Scientist: The target is a thiamine-binding protein domain-containing protein from the Bacteroidota/Chlorobiota group.

Target sequence: MDEKVISAEVSFIPIETNNYFEDVNEVLQIIKNAGIQYEINSFSTIVFGEKTKVFGLLRTIFDAMDVNSKFILVAKISNTCGCKIKN

Starting nanobody, numbered sequentially: EVQLAESGGGLVEPGGSLRLSCAASGRTESIVYTGWGRQAPGKQRELVATIMRTGRTRYVDSVKGRFTISRDNAKNTVYLQMNSLKPEDTAVYYCNALYTDDDLYTYLSWGQGTQVTVSS

This is the structural model for those sequences.
């Protein structure tokens, strides 16, 4: 089923932890393994994909980190991708 | 779908050791984490340890320094090495795994559980 490509800027903010950078790295690896396009910035990552997969990724991040951490997950979600096609 | 099978439970004296095993089958490449929980009689199930796809481990404070979770990717098997066992560790131990489908929906599987009893 072909869906419109959308985008989300995702920020994962660990709280009450001595393991901030390790927690962020766990989330980055989840994003990298999701099989959708991403761009990593200093404090956020932009992901691009079909709507179902983008929302699925947000859920996967939440469920994976919920088991042993406290965090705030912030997402800015657009119904446009803003994607770049490689030249 | 991911199926989990635990083994290694038993009766042991205080101070003893046991190693639990959790063999995963099915869509094992979709696993995000594997872990162990336990449920003592009359108590709610509690988390014991987790191991992420990255290999990072986490433990509940009551088992830190005594329990070690590890993974053998070739066998799709996760272990819980339990040392210095105390009567308070007596419980049914359950393996779990969080995994995803092709649309990245998440699912949590639990095994059937294995009994660990620590007594004189």
């Amino acid at each position: 089923m072909d869906e419109k490509v959308i985008s989300a800027e995702v920020s994962f903010i660990p709280i009450e932890t001595n393991n901030y950078f390790e927690d962020v790295n766990e989330v980055l690896q989840i994003i990298k393994n999701a099989g959708i396009q991403y761009e990593i910035n200093s404090f956020s990552t932009i992901v691009f994909g079909e709507k179902t997969k983008v929302f699925g990724l947000l859920r996967t991040i939440f469920d994976a980190m919920d088991v042993n951490s406290k965090f705030i997950l912030v997402a800015k979600i657009s119904n446009t991708c803003g994607c770049k096609i490689k030249n | 779908e991911v199926q989990l099978a635990e083994s290694g439970g038993g009766l042991v004296e205080p101070g003893g050791s046991l190693r639990l095993s959790c063999a995963a089958s099915g869509r094992t490449e979709s696993i995000v984490y594997t872990g162990w929980g336990r449920q003592a009689p009359g108590k709610q199930r509690e988390l014991v340890a987790t191991i992420m796809r990255t290999g990072r481990t986490r433990y509940v404070d009551s088992v830190k320094g005594r329990f070690t979770i590890s993974r053998d990717n070739a066998k799709n098997t996760v272990y819980l090495q339990m040392n210095s066992l105390k009567p308070e560790d007596t419980a049914v131990y359950y393996c779990n795994a969080l995994y995803t489908d092709d649309d990245l929906y998440t699912y949590l599987s639990w095994g059937q559980g294995t009994q660990v009893t620590v007594s004189s």

Colleague: All structures and changes in binding here are predicted, not measured.

Scientist: Estimate whether the binder changes Thr50→Ile, Leu98→Ile and Leu104→Met together improve, impair or maintain binding.

Colleague: They likely impair it greatly, and no reliable binding pose emerges. In the starting design, CDR2's Thr50 hydrogen-bonds to target Asn68, which isoleucine's side chain cannot do. In CDR3, Leu98 rests on target Asp63 and Ala64, and Leu104 on target Ala34, Lys53, Gly56 and Leu57. Both replacements stay hydrophobic, so shape may matter, but no single change can be blamed.

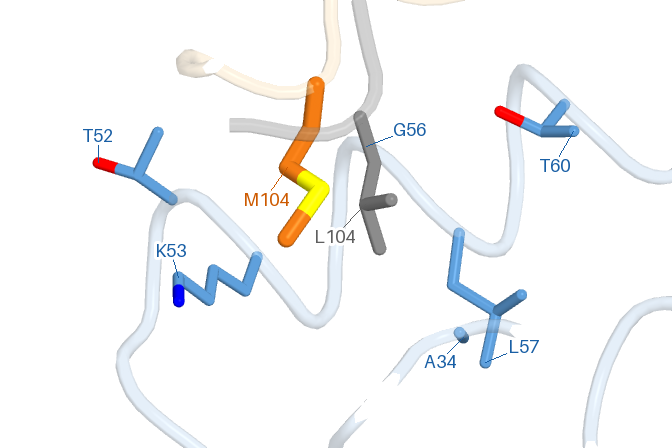
Leu104→Met overlaid on the earlier pose near target Ala34, Lys53, Gly56 and Leu57, with the old side chain gray, the new one orange and target residues blue. Only one of the repeated predictions is pictured each time, with dashes for its possible hydrogen bonds; the description keeps to bonds found in a majority of the models.

Scientist: Rate Tyr33→Arg with Arg58→His as positive, negative or null for affinity.

Colleague: Positive, most likely, and both are kept. In CDR1, Tyr33 lies against target Ala64 and Val67. Arginine still touches Val67 and adds hydrogen bonds to the backbone of target Asp63 and Ala64, whose carbonyls near a helix end should suit its positive tip. CDR2's His58 stays against target Asn68 but gives up arginine's hydrogen bond there and its salt bridge to target Asp23. That suggests Arg33 supplies the gain, though it isn't tested alone.

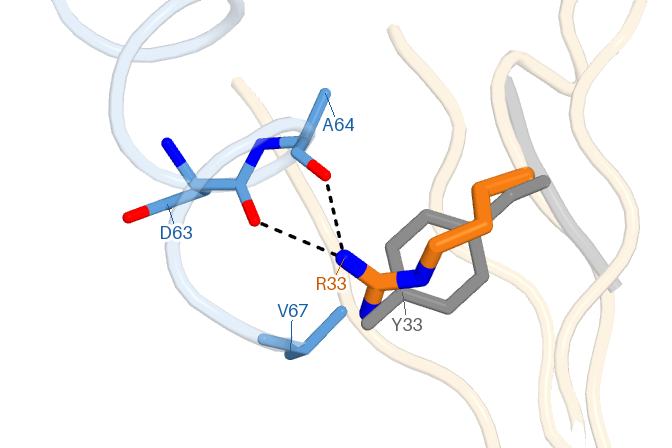
Tyr33→Arg with target Asp63, Ala64 and Val67.

Scientist: Does the variant with Thr54→Ser and His58→Asn bind more tightly than the best design so far?

Colleague: No, about as tightly in the prediction, so neither is adopted. In CDR2, Ser54 preserves threonine's hydrogen bond to target Glu26 but, lacking the methyl, loses packing against Glu26 and target Gln29. Asn58 touches target Asn68 as histidine does. The hydroxyl at 54 may matter more than the methyl.

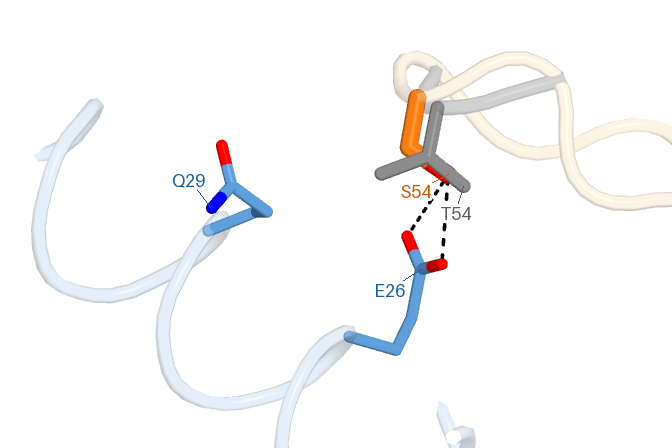
Thr54→Ser with target Glu26 and Gln29.

Scientist: Is binding better after Arg33→Ser, Arg56→Gly and Leu104→Lys, or not?

Colleague: Not. It's predicted to be far worse, without a credible pose. Serine is probably too short for Arg33's backbone bonds. Glycine removes the CDR2 side chain that lies along target Glu22 and forms a salt bridge with target Asp23. Lysine brings positive charge beside target Lys53. Any of these could hurt.

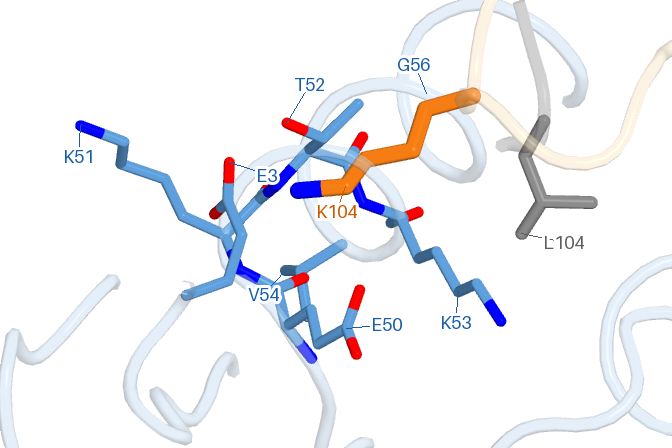
Leu104→Lys overlaid on the earlier pose near target Glu50, Thr52, Lys53 and Gly56.

Scientist: What would Met52→Tyr, Thr100→Tyr and Asp103→Asn do to binding?

Colleague: Likely maintain it, so they aren't carried forward. CDR2's Met52 touches only target Glu26, whereas tyrosine also hydrogen-bonds to target Asn68 and the backbone of Ala64. In CDR3, Tyr100 trades contact with target Thr60 for a bond to the backbone of target Asn33, and Asn103 removes a negative charge near target Glu50. These look helpful, and the contacts don't explain the flat result.

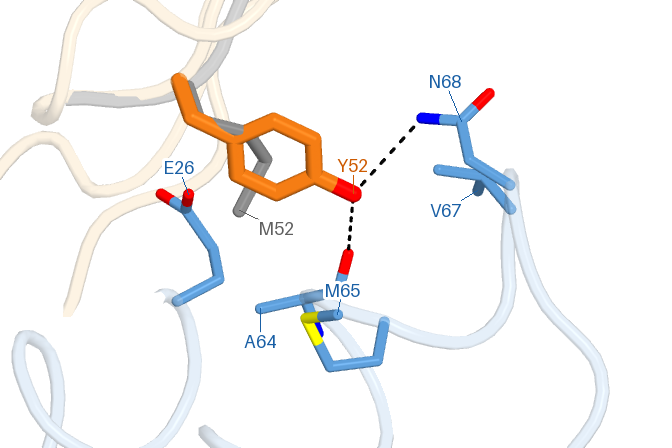
Met52→Tyr with target Glu26, Ala64 and Asn68.

Scientist: How would you rate Thr54→Arg, Leu98→Lys and Leu104→Gln for affinity?

Colleague: Strongly negative, most likely, and the model cannot place the binder with confidence. Arginine replaces a small hydrogen-bonding partner of target Glu26 with a bulky one. Both leucines give way to polar side chains, which may be costly to bury against target Ala64 and Ala34.

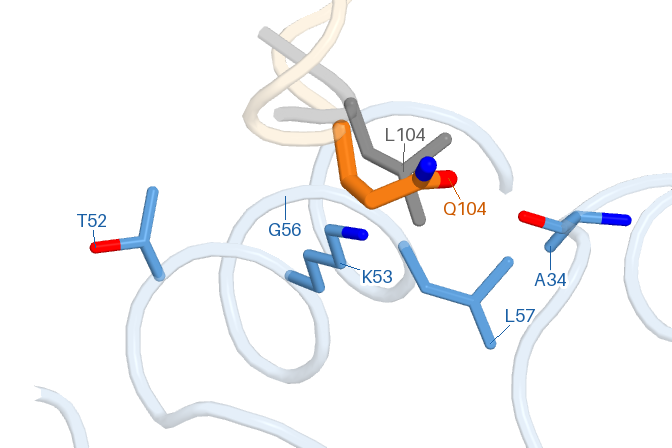
Leu104→Gln overlaid on the earlier pose near target Ala34, Lys53, Gly56 and Leu57.

Scientist: Do Met52→Tyr, Thr54→Ser and Asp103→Asn give tighter binding than the best design so far?

Colleague: Yes, tighter by prediction, and all are kept. Tyr52 again reaches past methionine's contact with target Glu26 to bond with target Ala64 and Asn68, and here it also touches target Met65. Ser54 holds its bond to Glu26, and Asn103 removes the likely repulsion from target Glu50. Each change has appeared in a neutral variant, so the benefit seems to depend on the combination.

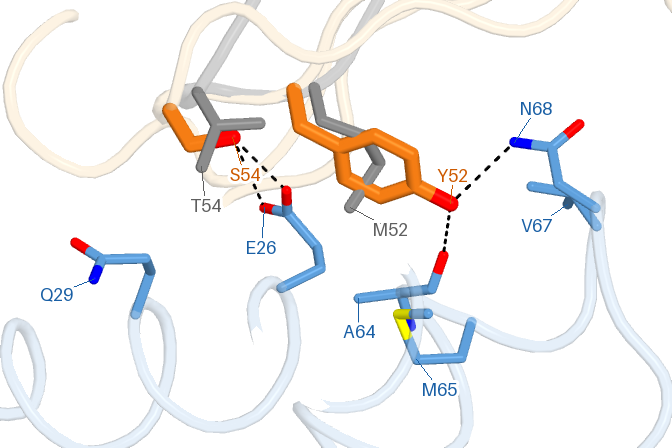
Met52→Tyr and Thr54→Ser with target Glu26, Gln29, Ala64, Met65 and Asn68.

Scientist: After Tyr52→Met, Ser54→Thr and Leu108→Glu, is binding better or not?

Colleague: Not. It's expected to be worse. Threonine regains its packing on target Glu26 and Gln29, but methionine has no hydroxyl and loses the bonds to target Ala64 and Asn68. Position 108, in CDR3, makes no lasting contact either way. This supports pairing Tyr52 with Ser54, although the added charge could contribute.

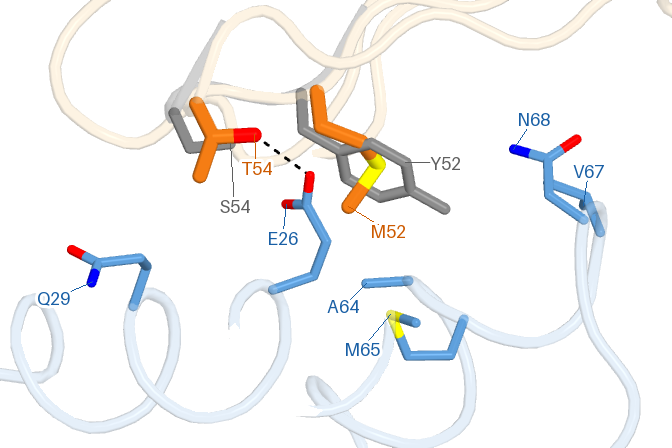
Tyr52→Met and Ser54→Thr with target Glu26, Gln29, Ala64 and Asn68.

Scientist: Estimate the effect of Arg53→Lys, Leu98→Gly and Tyr105→Met on binding.

Colleague: They likely impair it severely. Gly98 loses leucine's contact with target Asp63 and Ala64, and binder Arg33 loses its bonds to the same residues, so the leucine may help support that arginine. CDR2's position 53 only grazes target Asn33 either way. In CDR3, Met105 gives up tyrosine's contact with target Thr52 and just brushes target Gly56.

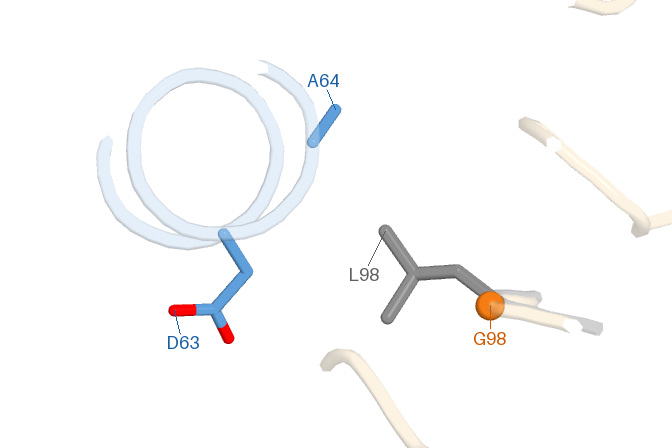
Leu98→Gly with target Asp63 and Ala64.

Scientist: Are Glu29→Phe, Thr100→Tyr and Tyr105→Asn positive, negative or null for affinity?

Colleague: Positive, most likely, and this becomes the best design so far. Tyr100 reaches the backbone of target Asn33 and this time retains threonine's contact with target Thr60. Asn105 has only a faint contact with target Thr52, and CDR1's position 29 has no stable contact before or after. Tyr100 offers the clearest explanation, but it also appears in a neutral variant, so the credit is uncertain.

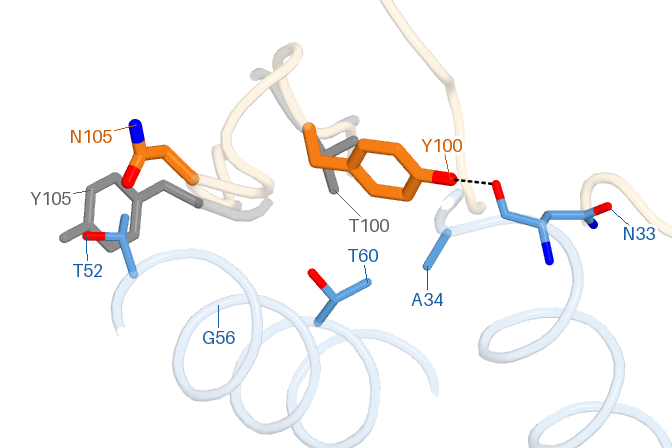
Thr100→Tyr and Tyr105→Asn with target Asn33, Thr52 and Thr60.

Scientist: Does the Leu98→Met and Thr106→Gln variant bind more tightly than the best design so far?

Colleague: No, far less tightly, according to the prediction. Met98 keeps leucine's contacts and adds target Thr60. In CDR3, Gln106 swaps threonine's hydrogen bond to Thr60 for one to target Asp63, while binder Tyr100 slips off Thr60. Longer, more flexible side chains may fit poorly here, but the contacts don't account for so large a drop.

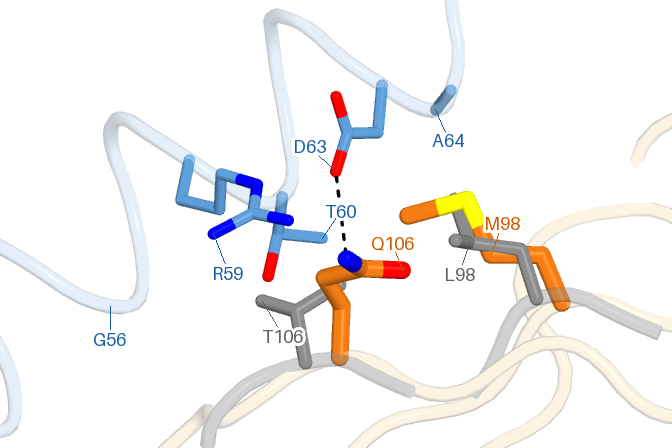
Thr106→Gln and Leu98→Met with target Thr60, Asp63 and Ala64.

Scientist: Is binding better with Tyr52→Thr, Arg56→Phe and Leu104→Phe?

Colleague: No, the forecast is much worse, with no dependable pose. Threonine probably cannot span from target Glu26 to Asn68 as tyrosine does, and Phe56 cannot form a salt bridge with target Asp23. Leu104 now nestles among target Ala34, Ile36, Lys53, Gly56 and Leu57, where a rigid ring may not fit.

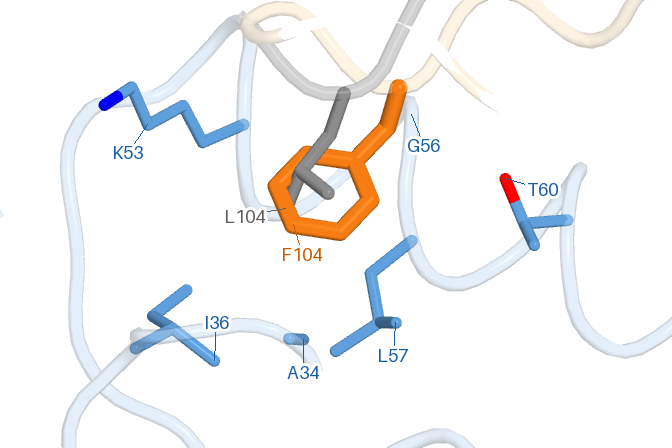
Leu104→Phe with target Ala34, Ile36, Lys53, Gly56 and Leu57.

Scientist: Would Thr50→Gly with Ser54→Ala improve, impair or maintain binding?

Colleague: Likely impair it, and badly. Both remove a hydroxyl. Gly50 loses the bond to target Asn68 and has no steady contact left. Ala54 still bonds to target Glu26, through its backbone, and touches target Gln29. That partial compensation makes position 50 the likelier cause.

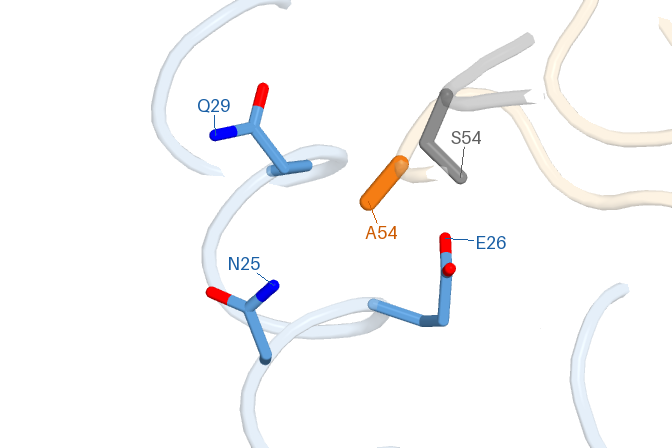
Ser54→Ala with target Asn25, Glu26 and Gln29.

Scientist: Rate Tyr52→Phe, Ser54→Asn and Leu104→Tyr for affinity.

Colleague: Very negative, most likely, and no convincing complex forms. Phe52 keeps the ring but lacks the hydroxyl for bonding to target Ala64 and Asn68. Asn54 puts a larger group beside target Glu26, and Tyr104 may crowd the site around target Gly56. Their effects can't be separated.

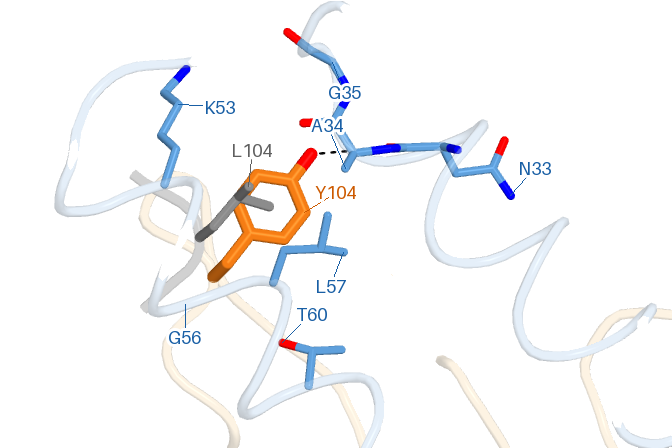
Leu104→Tyr with target Ala34, Lys53, Gly56 and Leu57.

Scientist: With Arg33→Lys, Ser54→Gly and Thr106→Asn, is binding tighter than for the best design so far?

Colleague: No, it's modelled as about equally tight, so these aren't kept. Lys33 retains the bond to target Ala64 but loses target Asp63 and Val67. Without serine's hydroxyl, the backbone of binder residues 54 to 56 bonds to target Glu26 instead. Asn106 keeps the bond to target Thr60 and adds one to Asp63. Gains and losses may cancel.

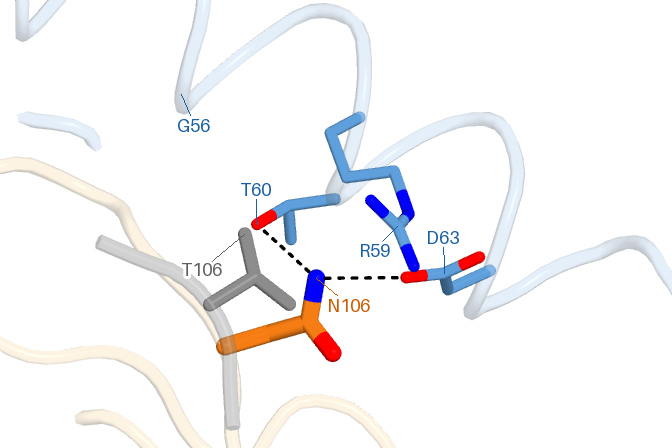
Thr106→Asn with target Arg59, Thr60 and Asp63.

Scientist: Is binding better after Arg33→His, Tyr100→Glu and Asp102→Glu, or not?

Colleague: Not. It's predicted to be much worse. The shorter His33 keeps the bond to target Ala64 but not to Asp63. Glu100 bonds to target Thr60 and loses tyrosine's link to target Asn33. CDR3's position 102 only skims target Lys53 either way. Binder Tyr52 also loses its bond to Ala64. Shifting charge toward negative may be unfavorable against this acidic surface.

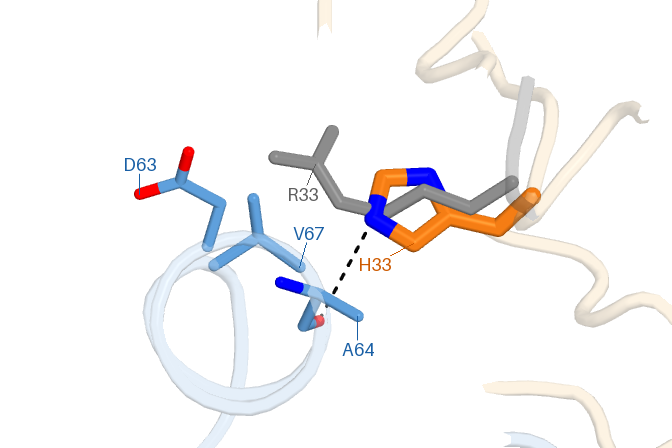
Arg33→His with target Asp63, Ala64 and Val67.

Scientist: Estimate what Tyr52→Ala with Arg56→Lys does to binding.

Colleague: It likely impairs it greatly, leaving no trustworthy pose. Alanine removes the ring and hydroxyl that link target Glu26, Ala64 and Asn68. Lysine keeps the charge, but may not reproduce arginine's bonds to both target Asp23 and the backbone of target Glu22. With the tyrosine gone too, lysine can't be judged alone.

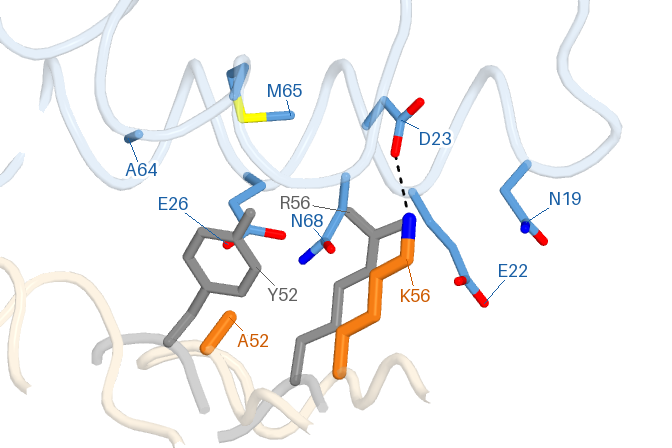
Arg56→Lys and Tyr52→Ala with target Glu22, Asp23, Glu26, Ala64 and Asn68.

Scientist: Which design is best overall, and what does this target want?

Colleague: The best carries Glu29→Phe, Tyr33→Arg, Met52→Tyr, Thr54→Ser, Arg58→His, Thr100→Tyr, Asp103→Asn and Tyr105→Asn. It is predicted to bind far better than the start, with a confidently modelled interface.

Final sequence: EVQLAESGGGLVEPGGSLRLSCAASGRTFSIVRTGWGRQAPGKQRELVATIYRSGRTHYVDSVKGRFTISRDNAKNTVYLQMNSLKPEDTAVYYCNALYYDDNLNTYLSWGQGTQVTVSS

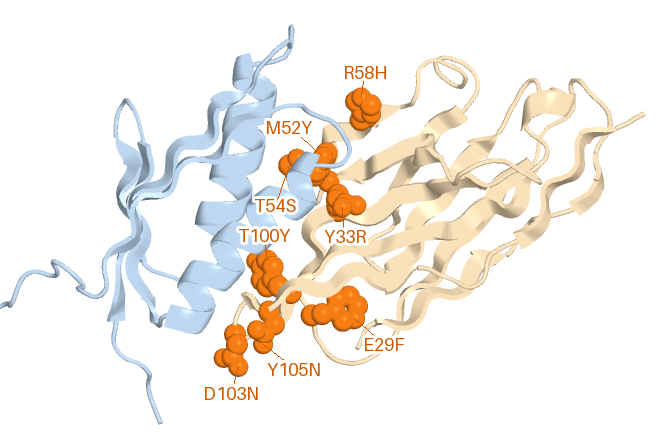
The final complex, with the target pale blue, the binder pale orange and side chains that differ from the start as orange spheres.

Colleague: The predictions favor long, positive side chains at binder positions 33 and 56: Arg33 for the backbone of target Asp63 and Ala64, and Arg56 for target Glu22 and Asp23. Around target Asn68 they favor hydrogen-bonding partners, especially Thr50 and the far-reaching Tyr52. Position 54 suits a small residue that lets the loop bond to target Glu26.

In CDR3 they favor Leu98 against target Asp63 and Ala64, Leu104 between target Ala34 and Leu57, Tyr100 reaching target Asn33, and a compact polar residue at 106 for target Thr60.

They argue against replacing either leucine, even with another hydrophobic residue, and against removing the hydroxyl at 50 or 52, replacing Arg56, or adding negative charge near the target's acidic residues. Because changes always come in groups, each preference is an inference.